User: A protein surface made of exposed hydrocarbon, an aromatic ring and scattered charges poses a chemical problem: a partner has to cover the greasy parts without stranding polar groups away from water. That is the site here, on a DUF7878 domain-containing protein from Pseudovibrio, and the partner is a 63-residue minibinder.

Target: MTTLRFEFERETSNDRNADLSALITAEGHLTIFFENKIVFNEANVLLGEFAIYAEAWLRKADKDGLLPFRYSSMDYEEEVILQTIPKDGMLALRSPWFNAEHNRDVQILPEEFFVALKKFVNAYLAEVPELKRLCPVLSSDL

Starting binder: KYRLKEPLREIFKEYVDALRKIIRSGKREEKLKEVGMTEEELREDLKFLREVLGEEFEEIMNQ

Computed backbone of the complex, before any changes:
């Protein structure tokens, strides 16, 4: 039972090459549900890139839950595809690709955003374990 | 050919720094096993990171 949920579907590329280029440009479909309604539904998202952004945020947000999240894809001219804006102890989730009605109404608790994003990263890394070398290295002192 | 944006550029710079520490540790083989990484993967990652970071790659590696 979650207020916010990320779902994804990877492209059927069978290239499991450990090449970083292939890992970060791996495309797929990203769907975001807010209160069981779809607010974001986009194909051709660089899911590997998004996962790396999410992991980096999760690492820092564990200590500061109001830290803004900002995802800027190398694939798009829009400066920000998905972001959070801290406001009154909440996070306002924003995207230029949200339905205009939903874009104004998506407010979540920082812990709800953290949990939802963590579930996404865990699920993605389970499907693409090769990407873990970038994520664990960033979160541990080598 | 990638055009890196923030914060992805910062993430890659942190990764380069982490790889540099593995290389200079004197325990390269042990540390690579700990993170589940092969020598070939290390070489390929360094090649890619040098291409996308340019001067910043060299600056970090020469710390």
């Amino acid at each position: 039972m979650t207020t916010l949920r990320f779902e994804f579907e990877r492209e059927t590329s069978n290239d499991r090459n450990a090449d970083l280029s292939a890992l970060i440009t791996a495309e797929g479909h990203l769907t975001i549900f807010f209160e069981n309604k779809i607010v974001f539904n986009e194909a051709n998202v660089l899911l590997g890139e998004f996962a790396i952004y999410a992991e980096a945020w999760l690492r820092k947000a564990d200590k500061d839950g109001l830290l803004p999240f900002r995802y800027s894809s190398m694939d798009y001219e829009e400066e920000v595809i998905l972001q959070t804006i801290p406001k009154d102890g909440m996070l306002a989730l924003r995207s230029p690709w949200f339905n205009a009605e939903h874009n104004r109404d998506v407010q979540i608790l920082p812990e709800e955003f953290f949990v939802a994003l963590k579930k996404f990263v865990n699920a993605y890394l389970a499907e693409v374990p090769e990407l873990k070398r970038l994520c664990p290295v960033l979160s541990s002192d080598l | 050919k990638y055009r890196l944006k923030e914060p992805l550029r910062e993430i890659f710079k942190e990764y380069v720094d982490a790889l540099r520490k593995i290389i200079r540790s004197g325990k390269r083989e042990e540390k690579l096993k700990e993170v589940g990484m092969t020598e070939e993967e290390l070489r390929e990652d360094l090649k890619f990171l040098r291409e996308v970071l340019g001067e910043e790659f060299e600056e970090i590696m020469n710390q």

How do they meet?

Reply: All structures and outcomes here are computed predictions, untested by experiment. The binder's first helix lies across target L20, I24, I52, Y53, A56, L134, V137 and L138. Its third helix meets target L20, S21 and R133, while its N-terminal loop reaches target S73, M74 and Y76. Each step edits the running best, initially the starting binder, and is compared with it.

User: Is it correct to say that A18V outperforms the running best?

Reply: No, predicted performance is on par. In the first helix, alanine rests against target V137, whereas valine only grazes it. The extra hydrocarbon finds little to cover, and A18 stays.

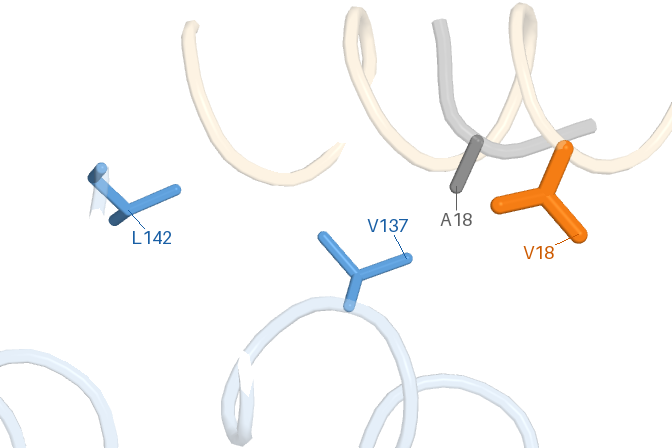
A18V beside target V137 and L142, with the old side chain gray, the new one orange and target residues blue. Dashes in these pictures mark polar contacts in a single prediction; the text counts only contacts that most of the models share.

User: How is binding affected by K5V/E6T/E14D?

Reply: Hardly at all in the prediction, so the running best stands. Valine drops the loop lysine's hydrogen bonds to the backbone of target S73 and Y76. In the first helix, threonine loses E6's backbone hydrogen bond to target Y53, and the shorter aspartate loses E14's salt bridge to target R59. These polar links appear dispensable here, perhaps because water competes for them.

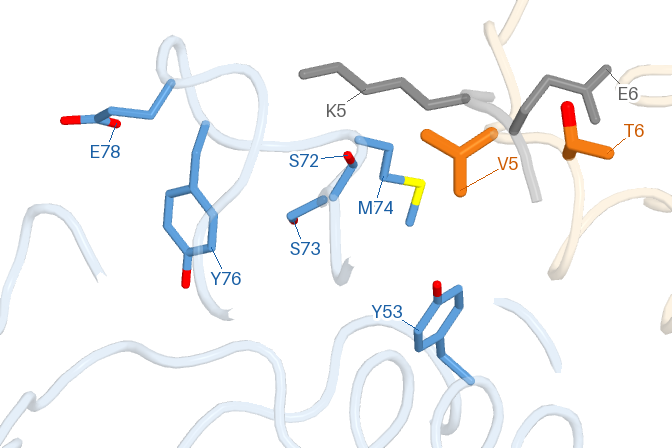
K5V and E6T near target Y53, S72, S73 and Y76.

User: If we make P7Q, do we lose affinity?

Reply: No, we are predicted to gain it, and this becomes the running best. Both residues lie against target Y53 near the start of the first helix, and binder Y2 loses its hydrogen bond to target S21. The contacts don't explain the gain.

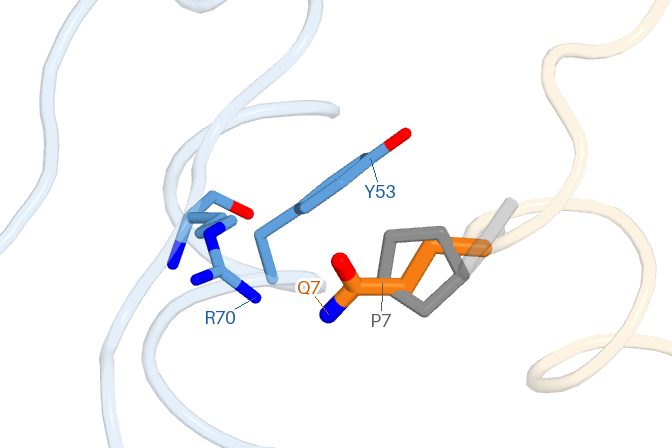
P7Q with target Y53 and R70.

User: Does E58D outperform the running best?

Reply: No, the two are predicted to be about level, so E58 stays. Neither acid, in the fourth helix, keeps contact with the target. Binder F48 picks up target I24, without evident benefit.

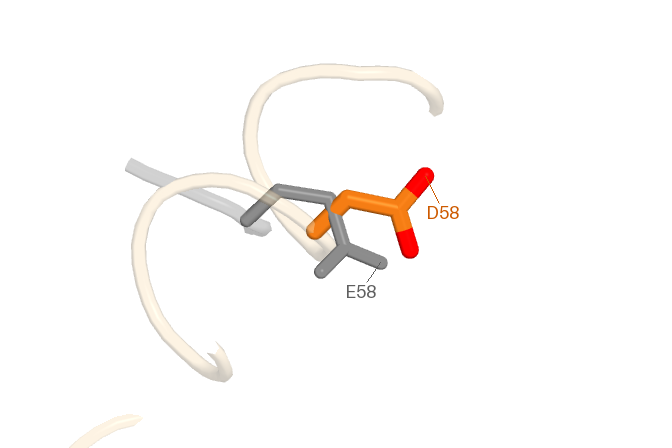
E58D, with no target residue close enough to draw.

User: What does Q7V/L49Y do to binding?

Reply: Predicted binding falls sharply, and the pair is discarded. Q7 lies against target Y53 and L49, in the third helix, against target L20, but the variant has no reliable bound arrangement. Tyrosine may crowd the leucine's place, though either edit could be responsible.

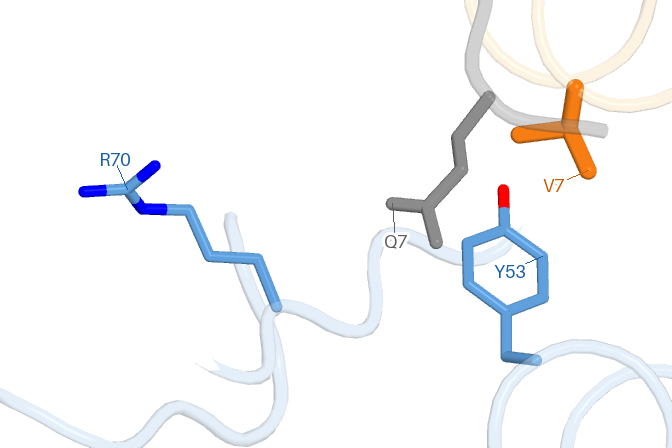
Q7V overlaid on the earlier design's pose, near target Y53 and R70.

User: Does F48M cost us affinity?

Reply: Yes, predicted affinity falls, so F48 stays. Methionine still touches target L20 and S21 from the third helix, while binder F12 loses target L134. A broad, rigid, nonpolar ring probably covers this patch better than a flexible chain.

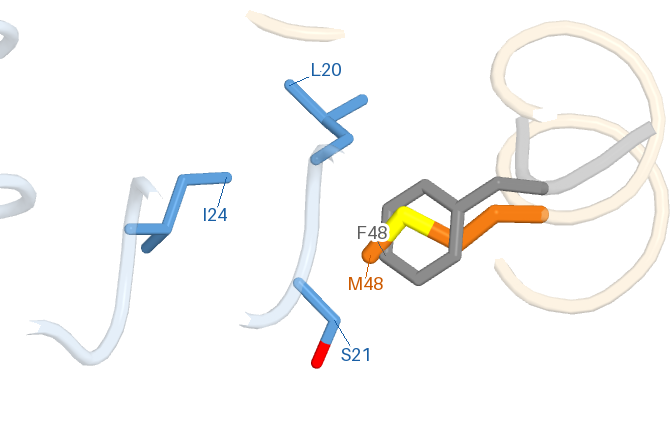
F48M against target L20, S21 and I24.

User: Is it correct that Q7I/L8F beats the running best?

Reply: No, it is predicted to underperform and is set aside. In the first helix, isoleucine adds target A56 to the Y53 contact, and phenylalanine extends from target Y53 to I24, E49 and I52. Yet binder I11 loses target I52 and A56, and binder K5 stops resting on target S73. The new bulk may displace neighbours that already fit.

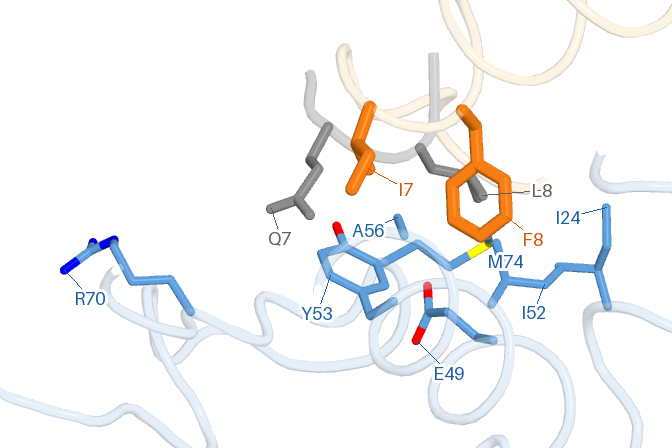
L8F and Q7I among target I24, E49, I52, Y53 and A56.

User: How does binding respond to I11N/D45Q/F48H?

Reply: Very negatively in the prediction, so none is kept. No dependable complex emerges. In the running best, I11 covers target I52 and A56, F48 covers target L20 and S21, and D45 forms a salt bridge with target R133. The edits make nonpolar contacts polar and remove that charge, but their shares of the loss can't be separated.

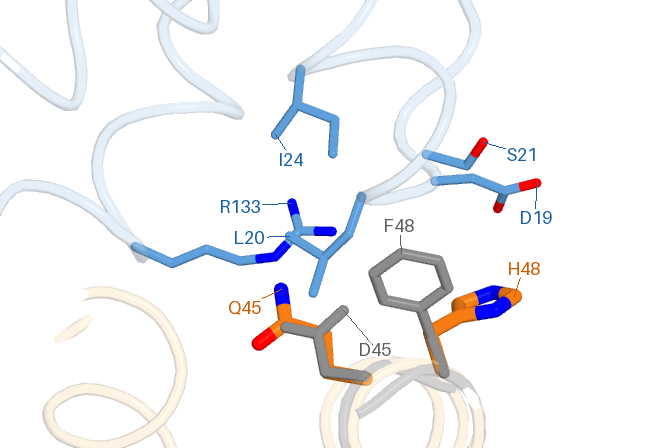
F48H and D45Q overlaid on the earlier design's pose, near target L20, S21 and R133.

User: If we make Q7H, does affinity drop?

Reply: Yes, it is predicted to, and Q7 stays. Histidine lies against target Y53 just as glutamine does, so the contacts leave this unexplained. Setting a ring beside a tyrosine is no guarantee of a gain.

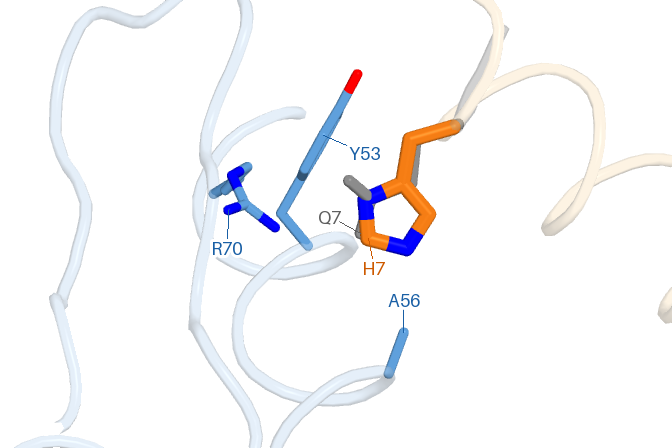
Q7H near target Y53, A56 and R70.

User: Does F12H/E14H/Y15D outperform the running best?

Reply: No, it is predicted to fare far worse and is dropped. In the first helix, F12 covers target I24 and L134, E14 pairs with target R59, and Y15 lies on target L20, R133 and L134. The variant has no trustworthy placement. Putting aspartate against leucines is plausibly costly, since burial strips water from its charge, but that edit isn't isolated.

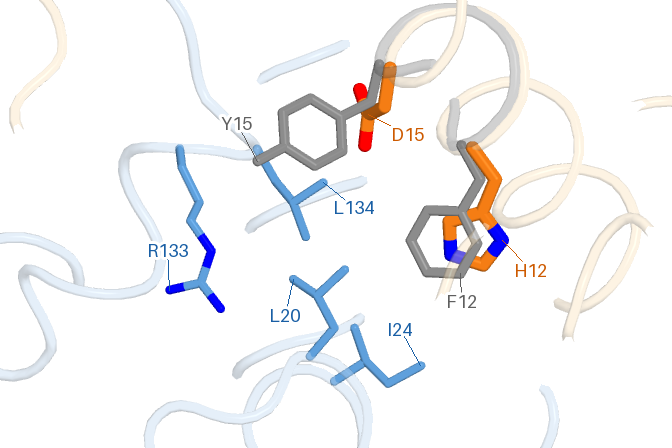
Y15D and F12H overlaid on the earlier design's pose, by target L20, I24, R133 and L134.

User: How is binding affected by E14I/L49R?

Reply: Predicted binding is much poorer, with no convincing pose, so both are discarded. Isoleucine cannot keep E14's salt bridge to target R59, and arginine puts a charge where L49 meets target L20. That bridge was lost harmlessly in an earlier step, so suspicion leans toward L49R.

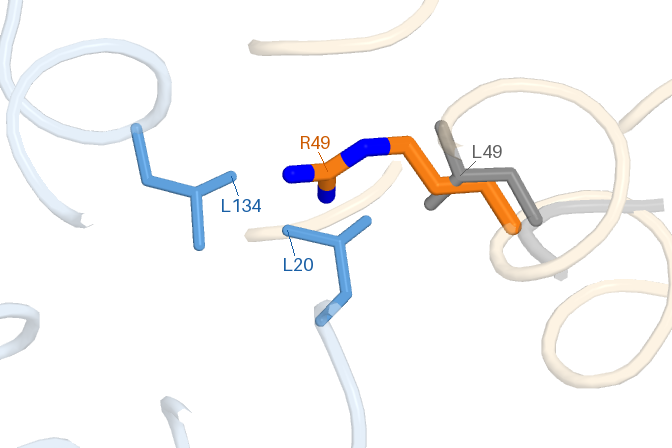
L49R overlaid on the earlier design's pose, near target L20 and L134.

User: Do we lose affinity with R3N/E6P/F12L?

Reply: No, predicted affinity rises, giving a new running best. Loop position 3 only brushes target M74 either way, and position 6 has no lasting contact before or after. Leucine touches target I24 and L134 more lightly than F12 does, while binder F48 gains target I24. Proline may steady the start of the first helix, or leucine may let the ring settle, but neither is tested alone.

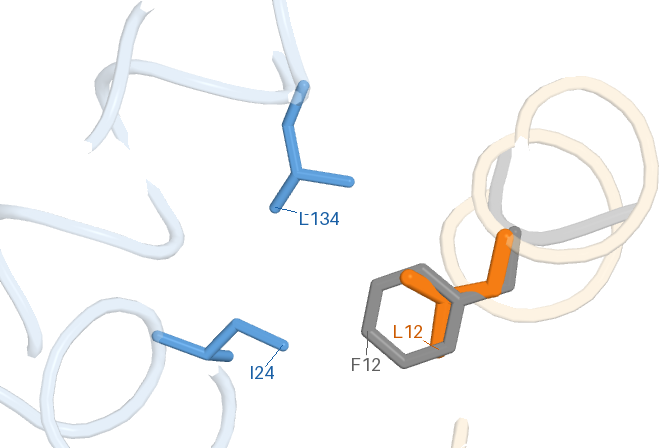
F12L beside target I24 and L134.

User: Is it correct that K5V/L12Q/D45N improves on the running best?

Reply: No, it is predicted to do far worse, and nothing carries forward. The edits remove K5's hydrogen bonds to the target backbone, put an amide near target I24 and L134, and neutralize the acid paired with target R133. No credible pose remains. K5V was tolerated in another combination, which tentatively points to the other two.

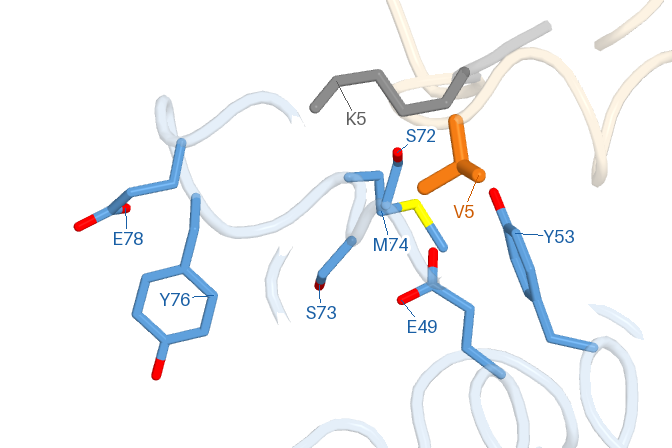
K5V overlaid on the earlier design's pose, near target S72, S73, M74 and Y76.

User: What happens to binding with Y15W?

Reply: It is predicted to weaken greatly, so Y15 stays. Tryptophan keeps tyrosine's contacts with target L20, R133 and L134 and even adds a hydrogen bond to the R133 backbone. Those contacts don't account for the loss, though the larger ring may fit this space awkwardly.

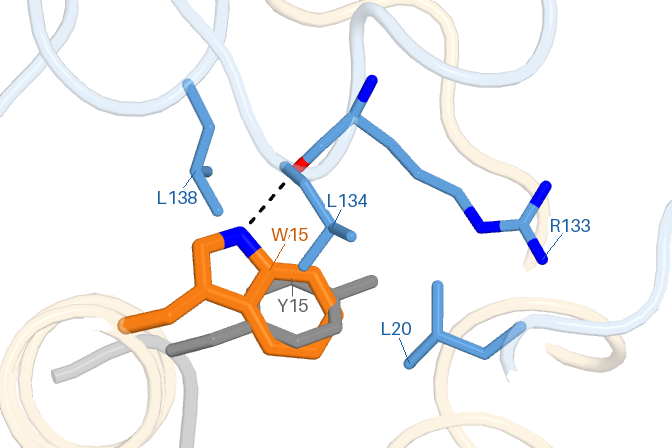
Y15W among target L20, R133, L134 and L138.

User: If we make V35K/E44S, is affinity lost?

Reply: No, a gain is predicted, and the pair enters the running best. Neither old residue holds a target contact. Now K35, in the second helix, hydrogen bonds to the backbone of target R133, and S44, in the third, to target D19. Binder E41 gains a salt bridge to target R133 as E14 loses its bridge to target R59. Removing an acid near target D19 may also ease repulsion, but the credit belongs to the pair.

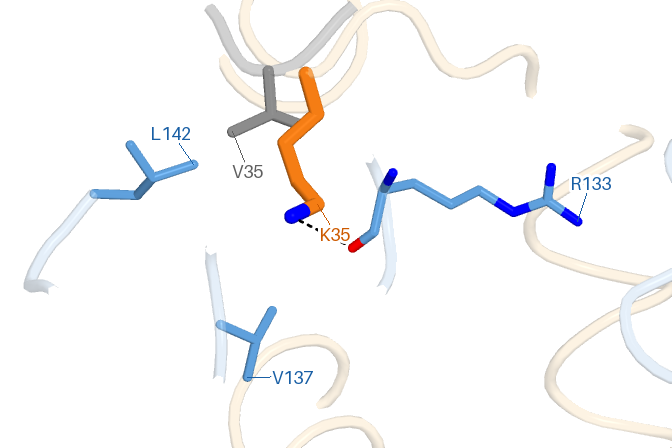
V35K near target R133, V137 and L142.

User: Does L8N/S44R outperform the running best?

Reply: No, it is predicted to fall far behind and is rejected. Asparagine hydrogen bonds to target E49 and Y53, which leucine simply rests against. Arginine replaces serine's hydrogen bond to target D19 with a salt bridge, while binder E41 loses its bridge to target R133. The new polar bonds may not repay the lost nonpolar cover and the cost of shedding water.

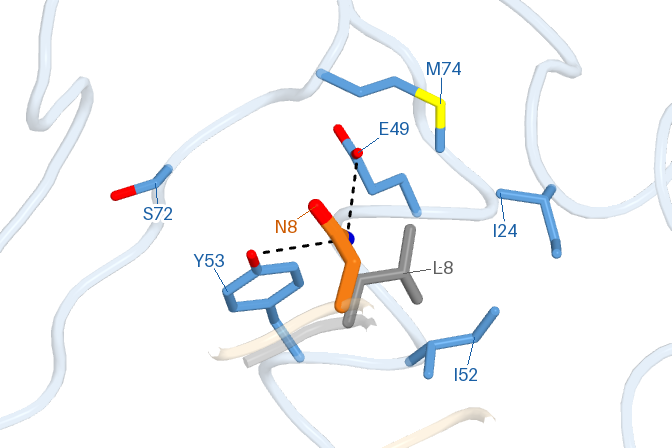
L8N among target I24, E49, I52 and Y53.

User: How is binding affected by Q7M/M37R/F48I?

Reply: Negatively, by prediction, so the running best holds. Methionine keeps Q7's contact with target Y53. Loop residue 37 still touches target R133, but now brings a like charge against it. Isoleucine reaches target D19 and L20, giving up the ring's contacts with target S21 and I24. Binder K5 and S44 also lose hydrogen bonds to target Y76 and D19, respectively. Repulsion and reduced cover could both contribute.

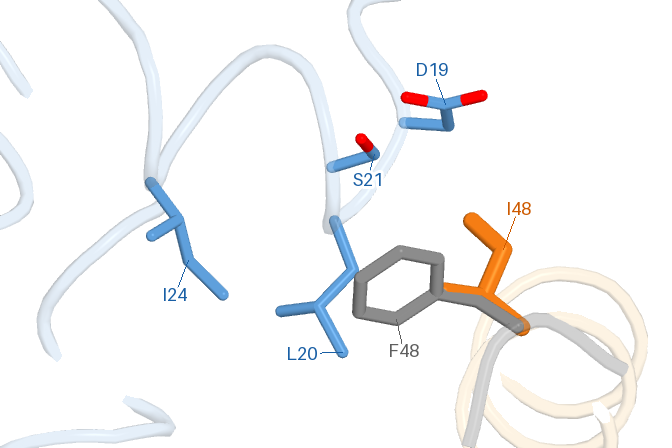
F48I near target D19, L20, S21 and I24.

User: Does N3R cost affinity?

Reply: No, predicted affinity holds about steady, and N3 stays. Either loop residue just skims target M74, and binder L12 gains contact with target I24. Since this restores the original arginine, R3N probably contributed little to the earlier gain.

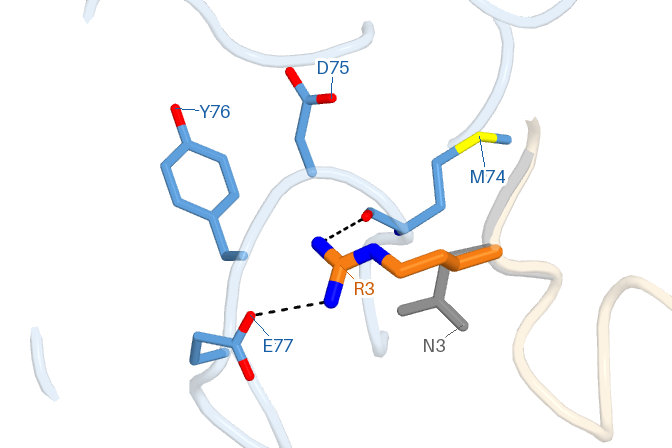
N3R beside target M74, D75, Y76 and E77.

User: Which design is best overall?

Reply: The one carrying R3N/E6P/P7Q/F12L/V35K/E44S. It is predicted to bind far better than the start, with a confidently modelled interface.

Final binder: KYNLKPQLREILKEYVDALRKIIRSGKREEKLKEKGMTEEELRSDLKFLREVLGEEFEEIMNQ

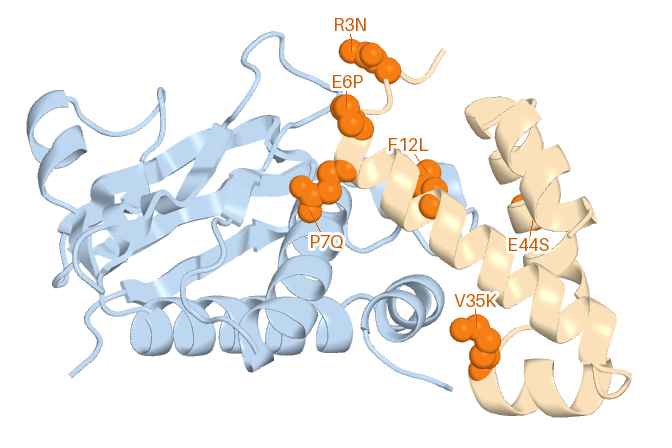
The final complex, with the target pale blue, the binder pale orange and side chains that differ from the start as orange spheres.

User: What does this target want from a binder?

Reply: The predictions favor closely fitted nonpolar cover with polar partners around it. Single edits give the clearest support: binder Y15 over target L20, R133 and L134, binder F48 over target L20 and S21, and binder Q7 beside target Y53. Combined edits suggest keeping aliphatic side chains at binder L8 by target Y53, I11 on target I52 and A56, L12 on target L134, and L49 on target L20.

Around these, the favored design meets target R133 with the acids E41 and D45, uncharged M37 and a hydrogen bond from K35 to the target backbone, and offers the small hydroxyl of S44 to target D19. Binder positions 3, 18 and 58 tolerate the substitutions tried.

The predictions argue against tryptophan at binder position 15, methionine at 48 and histidine at 7. More tentatively, they disfavor extra bulk at 8 or 49, polar groups in the nonpolar cover, and a positive side chain against the charge of target R133, however many new contacts an edit seems to offer.